Engineer: A lone cysteine sits on a strand at this site on Stage V sporulation protein AE, from Proteinivoraceae. Our binder is a 63-residue minibinder.

The target sequence is: MKKKVIIVTDGDEVAKKAIEIAVKEIGGRCISSSSGNPTLLTGEEIAQLIKKSKGEPVVVMVDDRGEAGQGNGEQVTEYLSKHREIEIIGALAVASNSPYVDGVHPEISILNNGQIVEEGAVDKNGVKIDSPLLYGDTVENLEKLGIKHIVGIGDIGKMGGKDDISKGVPITVKALKEILIRNNLHI

The starting binder is: MVEEILKKAKEYFDPEEVDAYEINGKYFVYVDGDFEQVPPSALGYDAGMTLDDYLKELKKRFQ

Structure prediction before any mutation:
């Protein structure tokens, strides 16, 4: 039986702490050691940790900011997507203001007020934008790899205080729950 | 080294909820549903935070 995994396209220190809190709320597990900018662990190393997890979903953070050409976060995502013992059940596509990133078409996005937008995108503050494309680091590979249930979200753990750790990271929690719901998994 | 990390981690966390691993010369502790890489100083390779100090900080973070 394949281990269920969720990819998060953010790996900075705020995102790491926010995800650690959010996974407890949904009863999941996380690979905090996959965080970083850029991600320093290989797909093989992360897959070994995933297989050792005592529960699911297992959340894996990836980030490619600052790497020219080939990104390690994209390599990790590709490796895991092709792994026979791993099922990527969804991804949080995190919006960025970087002018060097390509976009992705989210199935839904979660606004910074918790509302869901169907087939729409947000900026880094979790505000709806007039585009079906969410722009962010490490997001373009998600569609190319055929990852289903791509959820757009603003800057994890931030969004002008709307997703703060002190509030229990409510936007991030909701985004993870939506992936579980779309996979018919209980919380 | 893994046995030492695990033995010490069981002093701070539920013994049934902790584990330790070595992968490619990197050491990890599994606590409270999370995999954390053990820093080199806690392994005795560098000056800095000891294994006890590291685990105390980790426990504070997951309380």

How do they meet?

Analyst: Every structure and binding effect we discuss is inferred by computation, not measured. The binder's Gly33 and third strand form backbone hydrogen bonds with the target stretch from Cys30 to Ser33. Its first two strands cover target Leu41, Glu45 and Leu49, while its second helix ends near target Glu20.

Engineer: What happens in the first trial, with Lys26Arg and Phe28Ala in the binder's second strand?

Analyst: The pair is expected to reduce affinity sharply. Originally, Lys26 forms a salt bridge with target Glu45, and Phe28 rests against target Ser33, Leu41 and Leu49. The variant cannot be placed reliably on the target. Losing the aromatic ring is a plausible cause, but neither substitution is tested alone.

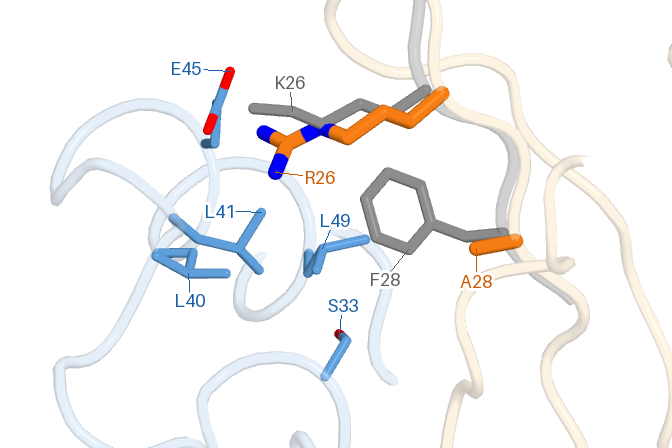
Lys26Arg and Phe28Ala are overlaid on the earlier pose near target Leu41, Glu45 and Leu49, with old side chains gray, new ones orange and target residues blue. Dashes in these pictures mark polar contacts in a single prediction; the discussion ignores those that don't recur across predictions.

Engineer: What about Phe35Met, in the third strand?

Analyst: This is expected to enhance affinity, and it becomes the best design so far. Methionine keeps the backbone hydrogen bonds and the packing against target Ile31, Leu49 and Lys52. It leaves target Ser53, which binder Tyr30 now touches, and binder Asp19 gains a salt bridge to target Lys54. A flexible chain may fit here more easily than a rigid ring.

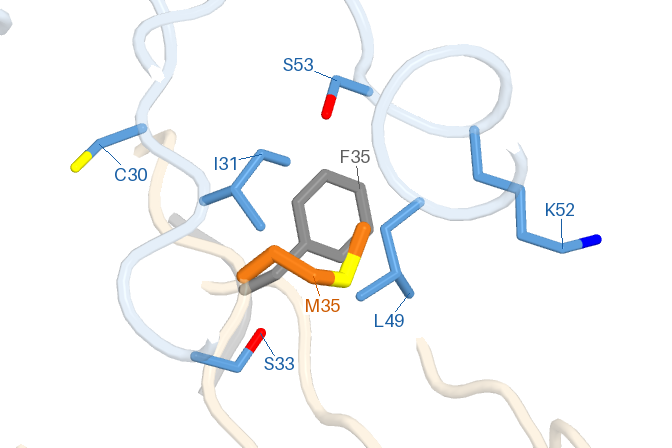
Phe35Met is shown with target Ile31, Leu49, Lys52 and Ser53.

Engineer: And Asp34Leu, next door?

Analyst: Affinity is expected to rise, so leucine is carried forward. Aspartate hydrogen-bonds to target Ser32 but puts a negative charge beside target Glu20. Leucine gives up that bond and still lies against the glutamate. Nonpolar contact without the repulsion seems the better trade.

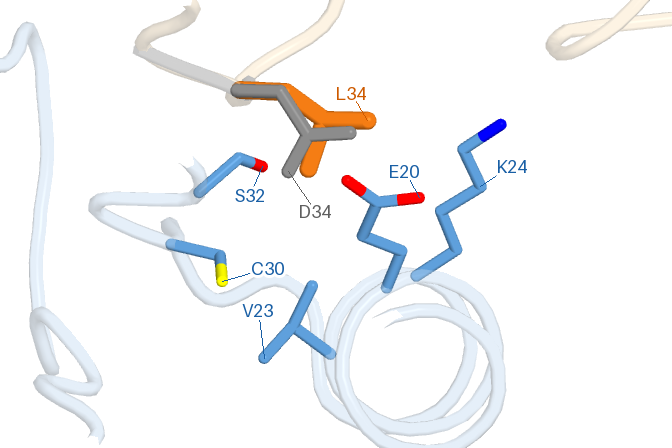
Asp34Leu appears beside target Glu20, Cys30 and Ser32.

Engineer: How do Tyr21Met in the first strand and Glu36Tyr in the third fare?

Analyst: Together they are expected to enhance affinity, and both stay. Met21 keeps the contact with target Lys52 and also reaches target Leu49. Tyr36 gives up a salt bridge to target Lys16, but replaces a like charge near target Glu20 with a hydrogen bond and packing. Either could help, and this trial cannot divide the credit.

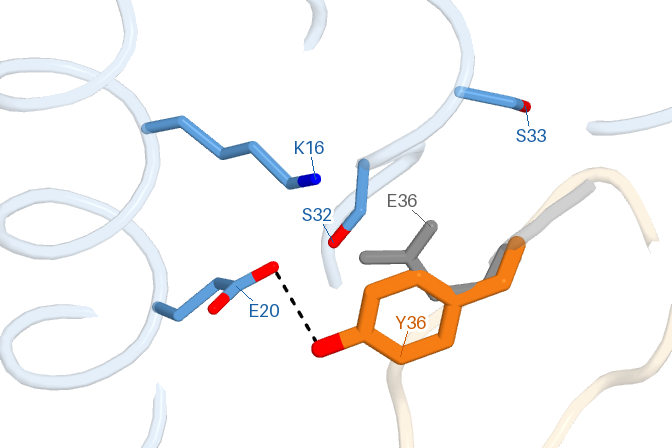
Glu36Tyr is shown with target Lys16, Glu20 and Ser32.

Engineer: What if Met35Phe restores the original ring in this setting?

Analyst: The reversal is expected to reduce affinity, so methionine remains. Phenylalanine touches target Ser53 again, binder Tyr30 loses that contact, and a hydrogen bond to target Ser33 disappears. This supports the idea that the ring crowds its neighbors.

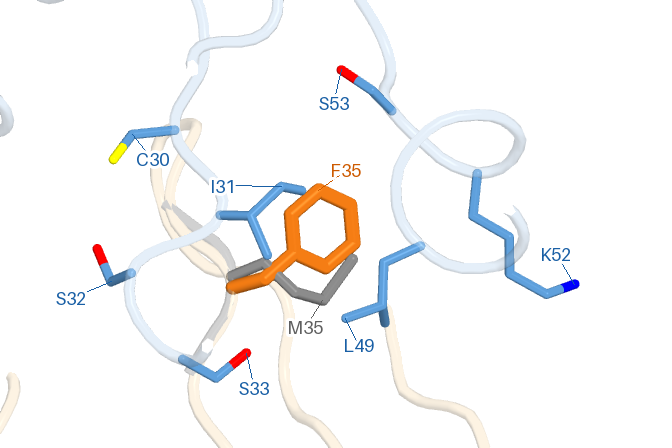
Met35Phe is drawn among target Ile31, Ser33, Leu49 and Ser53.

Engineer: What comes of Gly33Gln, in the binder's loop, with Leu34Glu?

Analyst: A large loss of affinity is expected. Beforehand, Gly33 pairs with the backbone of target Cys30 and Leu34 leans on target Glu20; afterward, no dependable binding arrangement emerges. Glutamate may bring back charge repulsion, and glutamine may strain the loop, but their effects are not separated.

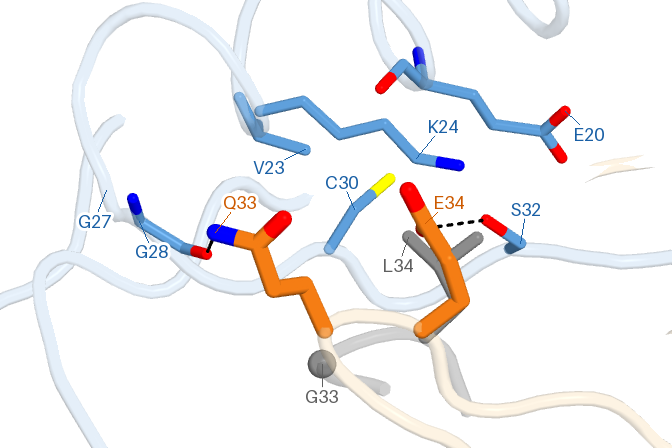
Gly33Gln and Leu34Glu appear near target Glu20, Lys24 and Cys30.

Engineer: And Arg61Tyr with Phe62Leu, in the binder's second helix?

Analyst: These are expected to enhance affinity, and both join the best design so far. Arg61 sits near the like charge of target Lys16, whereas Tyr61 packs against target Lys17 and Glu20 and makes hydrogen bonds with both. Leu62 loses phenylalanine's contact with target Lys24 and only grazes target Lys17. The contacts suggest a role for tyrosine, though no variant isolates it.

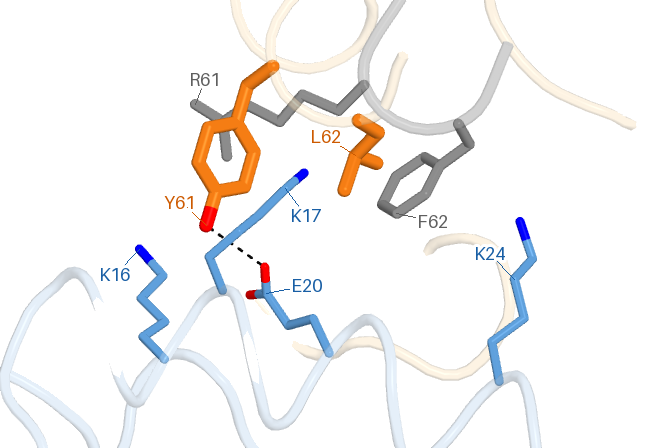
Arg61Tyr and Phe62Leu are shown with target Lys16, Lys17, Glu20 and Lys24.

Engineer: What does Gly33Ile do alone?

Analyst: It is expected to reduce affinity greatly. The backbone bond to target Cys30 survives, and isoleucine adds packing against target Val23, Lys24 and Arg29. However, binder Asp19 and Tyr30 lose contacts with target Lys54. Glycine allows backbone shapes that other residues resist, so a side chain here may distort the loop or shift the binder.

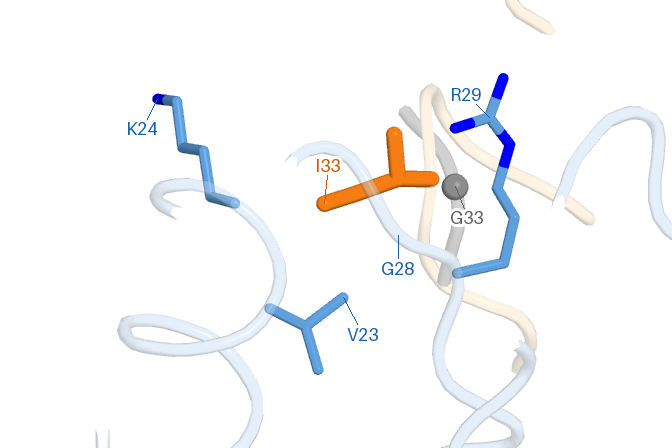
Gly33Ile is drawn beside target Val23, Lys24 and Arg29.

Engineer: How about Met35Gln?

Analyst: Predicted affinity is essentially unchanged, and methionine stays. Glutamine preserves the backbone pairing and the packing against target Ile31 and Leu49, and it hydrogen-bonds to target Ser33. Both side chains are unbranched and similar in length, so shape may matter more here than polarity.

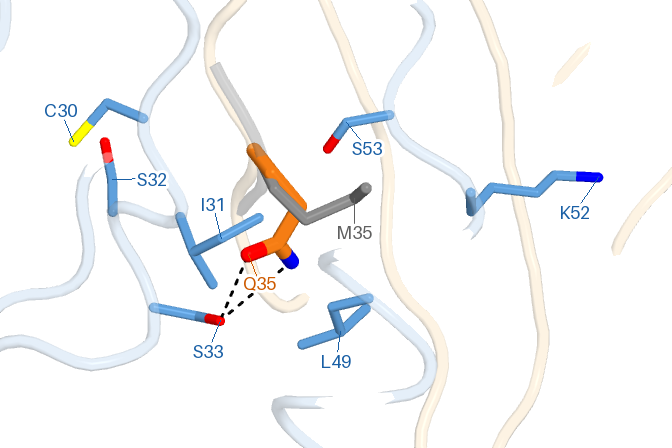
Met35Gln appears with target Ile31, Ser33 and Leu49.

Engineer: Suppose Met35Phe comes with Tyr36Val?

Analyst: That combination is expected to reduce affinity. Phe35 reaches target Lys52 and Ser53, and binder Tyr30 again loses its contact with that serine. Valine cannot make tyrosine's hydrogen bond to target Glu20 and scarcely reaches target Ser32. Phenylalanine is already unfavorable alone in an earlier design, so valine's share is uncertain.

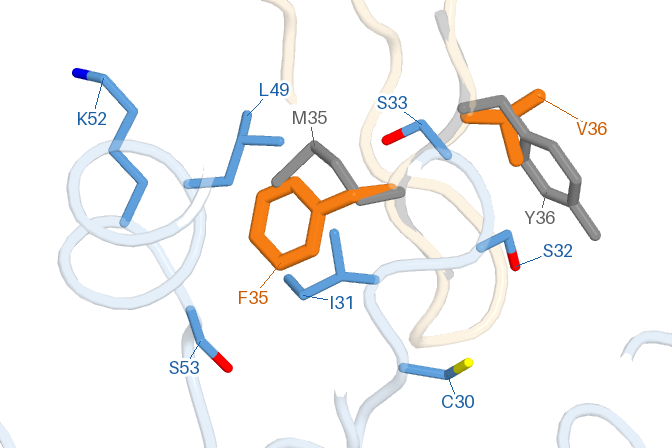
Met35Phe and Tyr36Val are shown near target Ile31, Ser32, Leu49 and Ser53.

Engineer: And Met35Tyr?

Analyst: Lower affinity is expected. Tyrosine keeps the backbone pairing and touches target Ile31, but exchanges target Leu49 for Ser53. The salt bridge from binder Asp19 to target Lys54 also goes. Both aromatic rings tried here appear to fit less well than methionine.

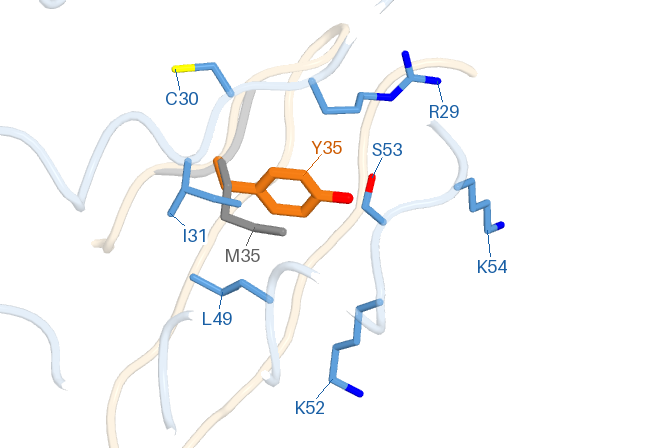
Met35Tyr is drawn with target Ile31, Leu49, Ser53 and Lys54.

Engineer: What does Met21Tyr, a return to the starting residue, show?

Analyst: It is expected to reduce affinity. Tyrosine gains a hydrogen bond to the backbone of target Lys52 but loses methionine's contact with target Leu49. This trial isolates position 21, and it suggests that covering the leucine is worth more than the added bond.

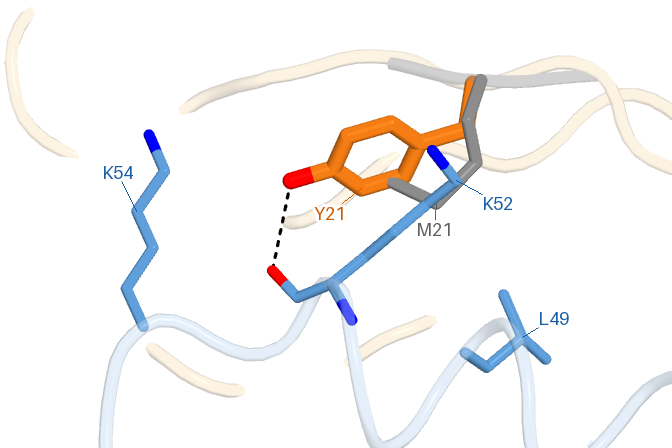
Met21Tyr appears beside target Leu49, Lys52 and Lys54.

Engineer: How does Leu34His compare?

Analyst: Predicted affinity falls. Histidine lies against target Glu20 just as leucine does, so the local contacts don't explain the result. Elsewhere, binder Asp19 loses its salt bridge to target Lys54, although other polar contacts form.

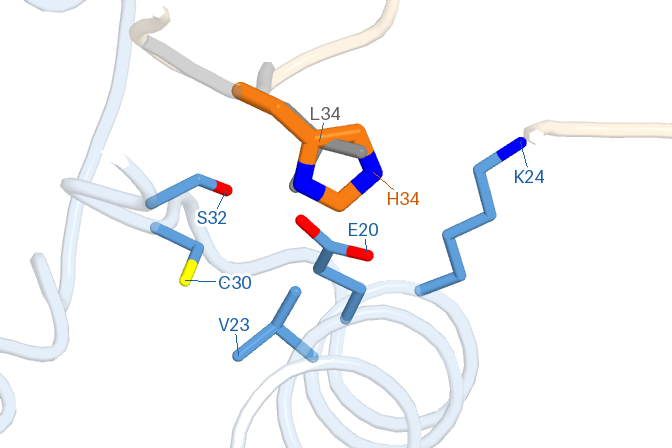
Leu34His is shown with target Glu20, Val23 and Cys30.

Engineer: What about Tyr30Asn, in the second strand, with Leu34Arg?

Analyst: They are expected to reduce affinity severely. Tyr30 hydrogen-bonds to target Arg29 and the backbone of target Lys54, and packs against target Ser53 and Lys54. The shorter asparagine holds no lasting contact. Arg34 touches target Glu20 and Cys30, but brings a positive charge near target Lys24. Both changes could contribute.

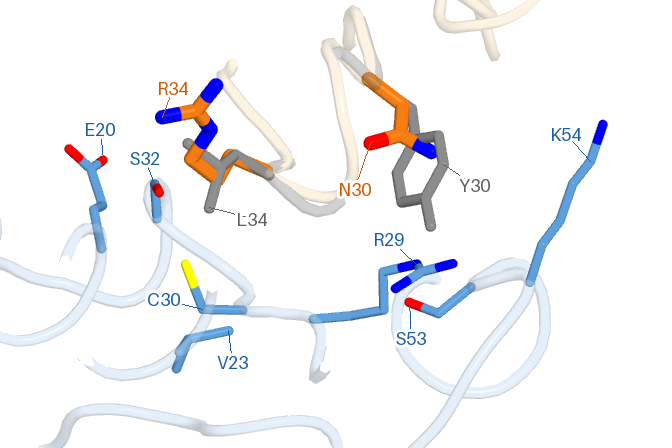
Tyr30Asn and Leu34Arg are drawn with target Glu20, Arg29, Ser53 and Lys54.

Engineer: And if Leu34His is paired with Met35Leu?

Analyst: A steep drop in affinity is expected, larger than with histidine alone. His34 touches target Glu20 and now Cys30, while Leu35 keeps methionine's backbone bonds and its packing against target Ile31 and Leu49. Leucine's branching may fit poorly, but the contacts show no clear cause.

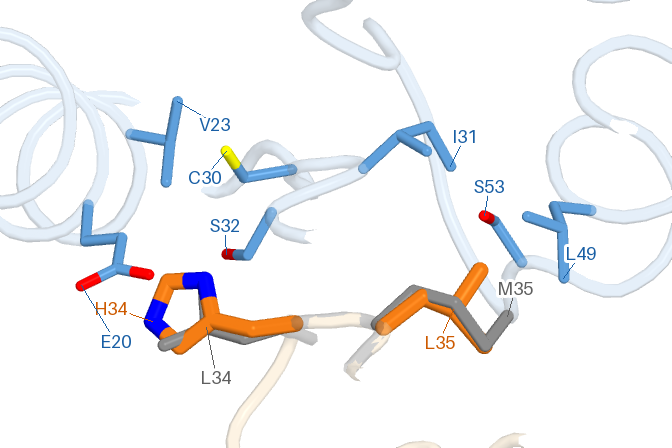
Leu34His and Met35Leu appear near target Glu20, Cys30, Ile31 and Leu49.

Engineer: What is the effect of Gly33Leu?

Analyst: This substitution is expected to reduce affinity, though less than isoleucine does. Leucine retains the backbone bond to target Cys30 and adds contact with target Lys24 and Arg29. Meanwhile, binder Asp19, Phe28 and Tyr30 lose interactions with target Lys54, Ser33 and Ser53, respectively. Bulk in this loop again seems to unsettle the rest of the interface.

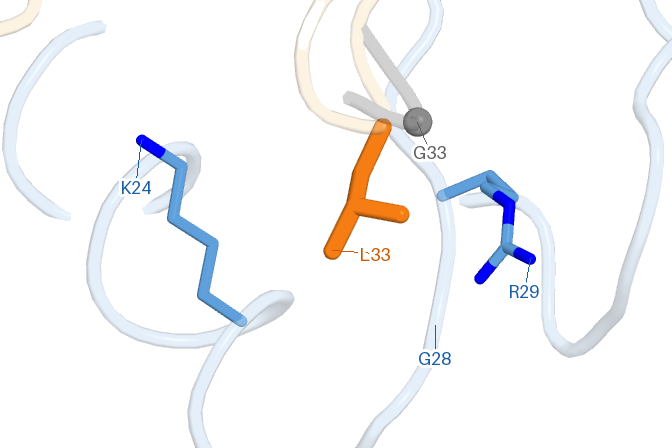
Gly33Leu is shown beside target Lys24, Gly28 and Arg29.

Engineer: Which design is best overall?

Analyst: The one carrying Tyr21Met, Asp34Leu, Phe35Met, Glu36Tyr, Arg61Tyr and Phe62Leu. Together these are expected to enhance affinity greatly over the start, and the interface is predicted with confidence.

Its sequence is: MVEEILKKAKEYFDPEEVDAMEINGKYFVYVDGLMYQVPPSALGYDAGMTLDDYLKELKKYLQ

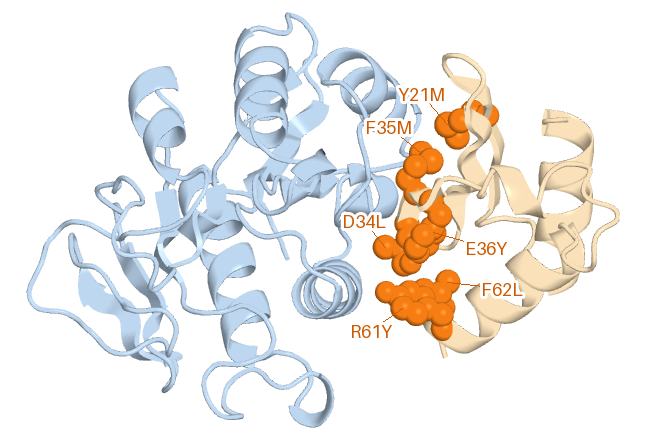
The whole final complex is shown with the target pale blue, the binder pale orange and the side chains that differ from the start as orange spheres.

Engineer: So what does this target want from a binder?

Analyst: The predictions favor backbone pairing with target Cys30, Ser32 and Ser33 through binder positions 33 and 35. Position 33 does best as glycine, even though larger residues add contacts. Position 35 suits a flexible, unbranched chain, methionine or glutamine, over target Ile31 and Leu49.

On one side, the favored design covers target Leu49 with binder Met21, Ile23 and Phe28. It also keeps binder Lys26 paired with target Glu45, and binder Tyr30 reaching target Arg29 and Lys54. Of these binder positions, only 21 is tested alone.

On the other side, the predictions favor uncharged partners around target Glu20: leucine at binder position 34 and hydrogen-bonding tyrosines at 36 and 61, with the tyrosines supported only by paired substitutions.

They argue against bulk at binder position 33, aromatic rings at 35, tyrosine at 21, and aspartate or histidine at 34. Paired trials also caution against glutamate or arginine at 34, leucine at 35, and shrinking the aromatic residues at 28 and 30.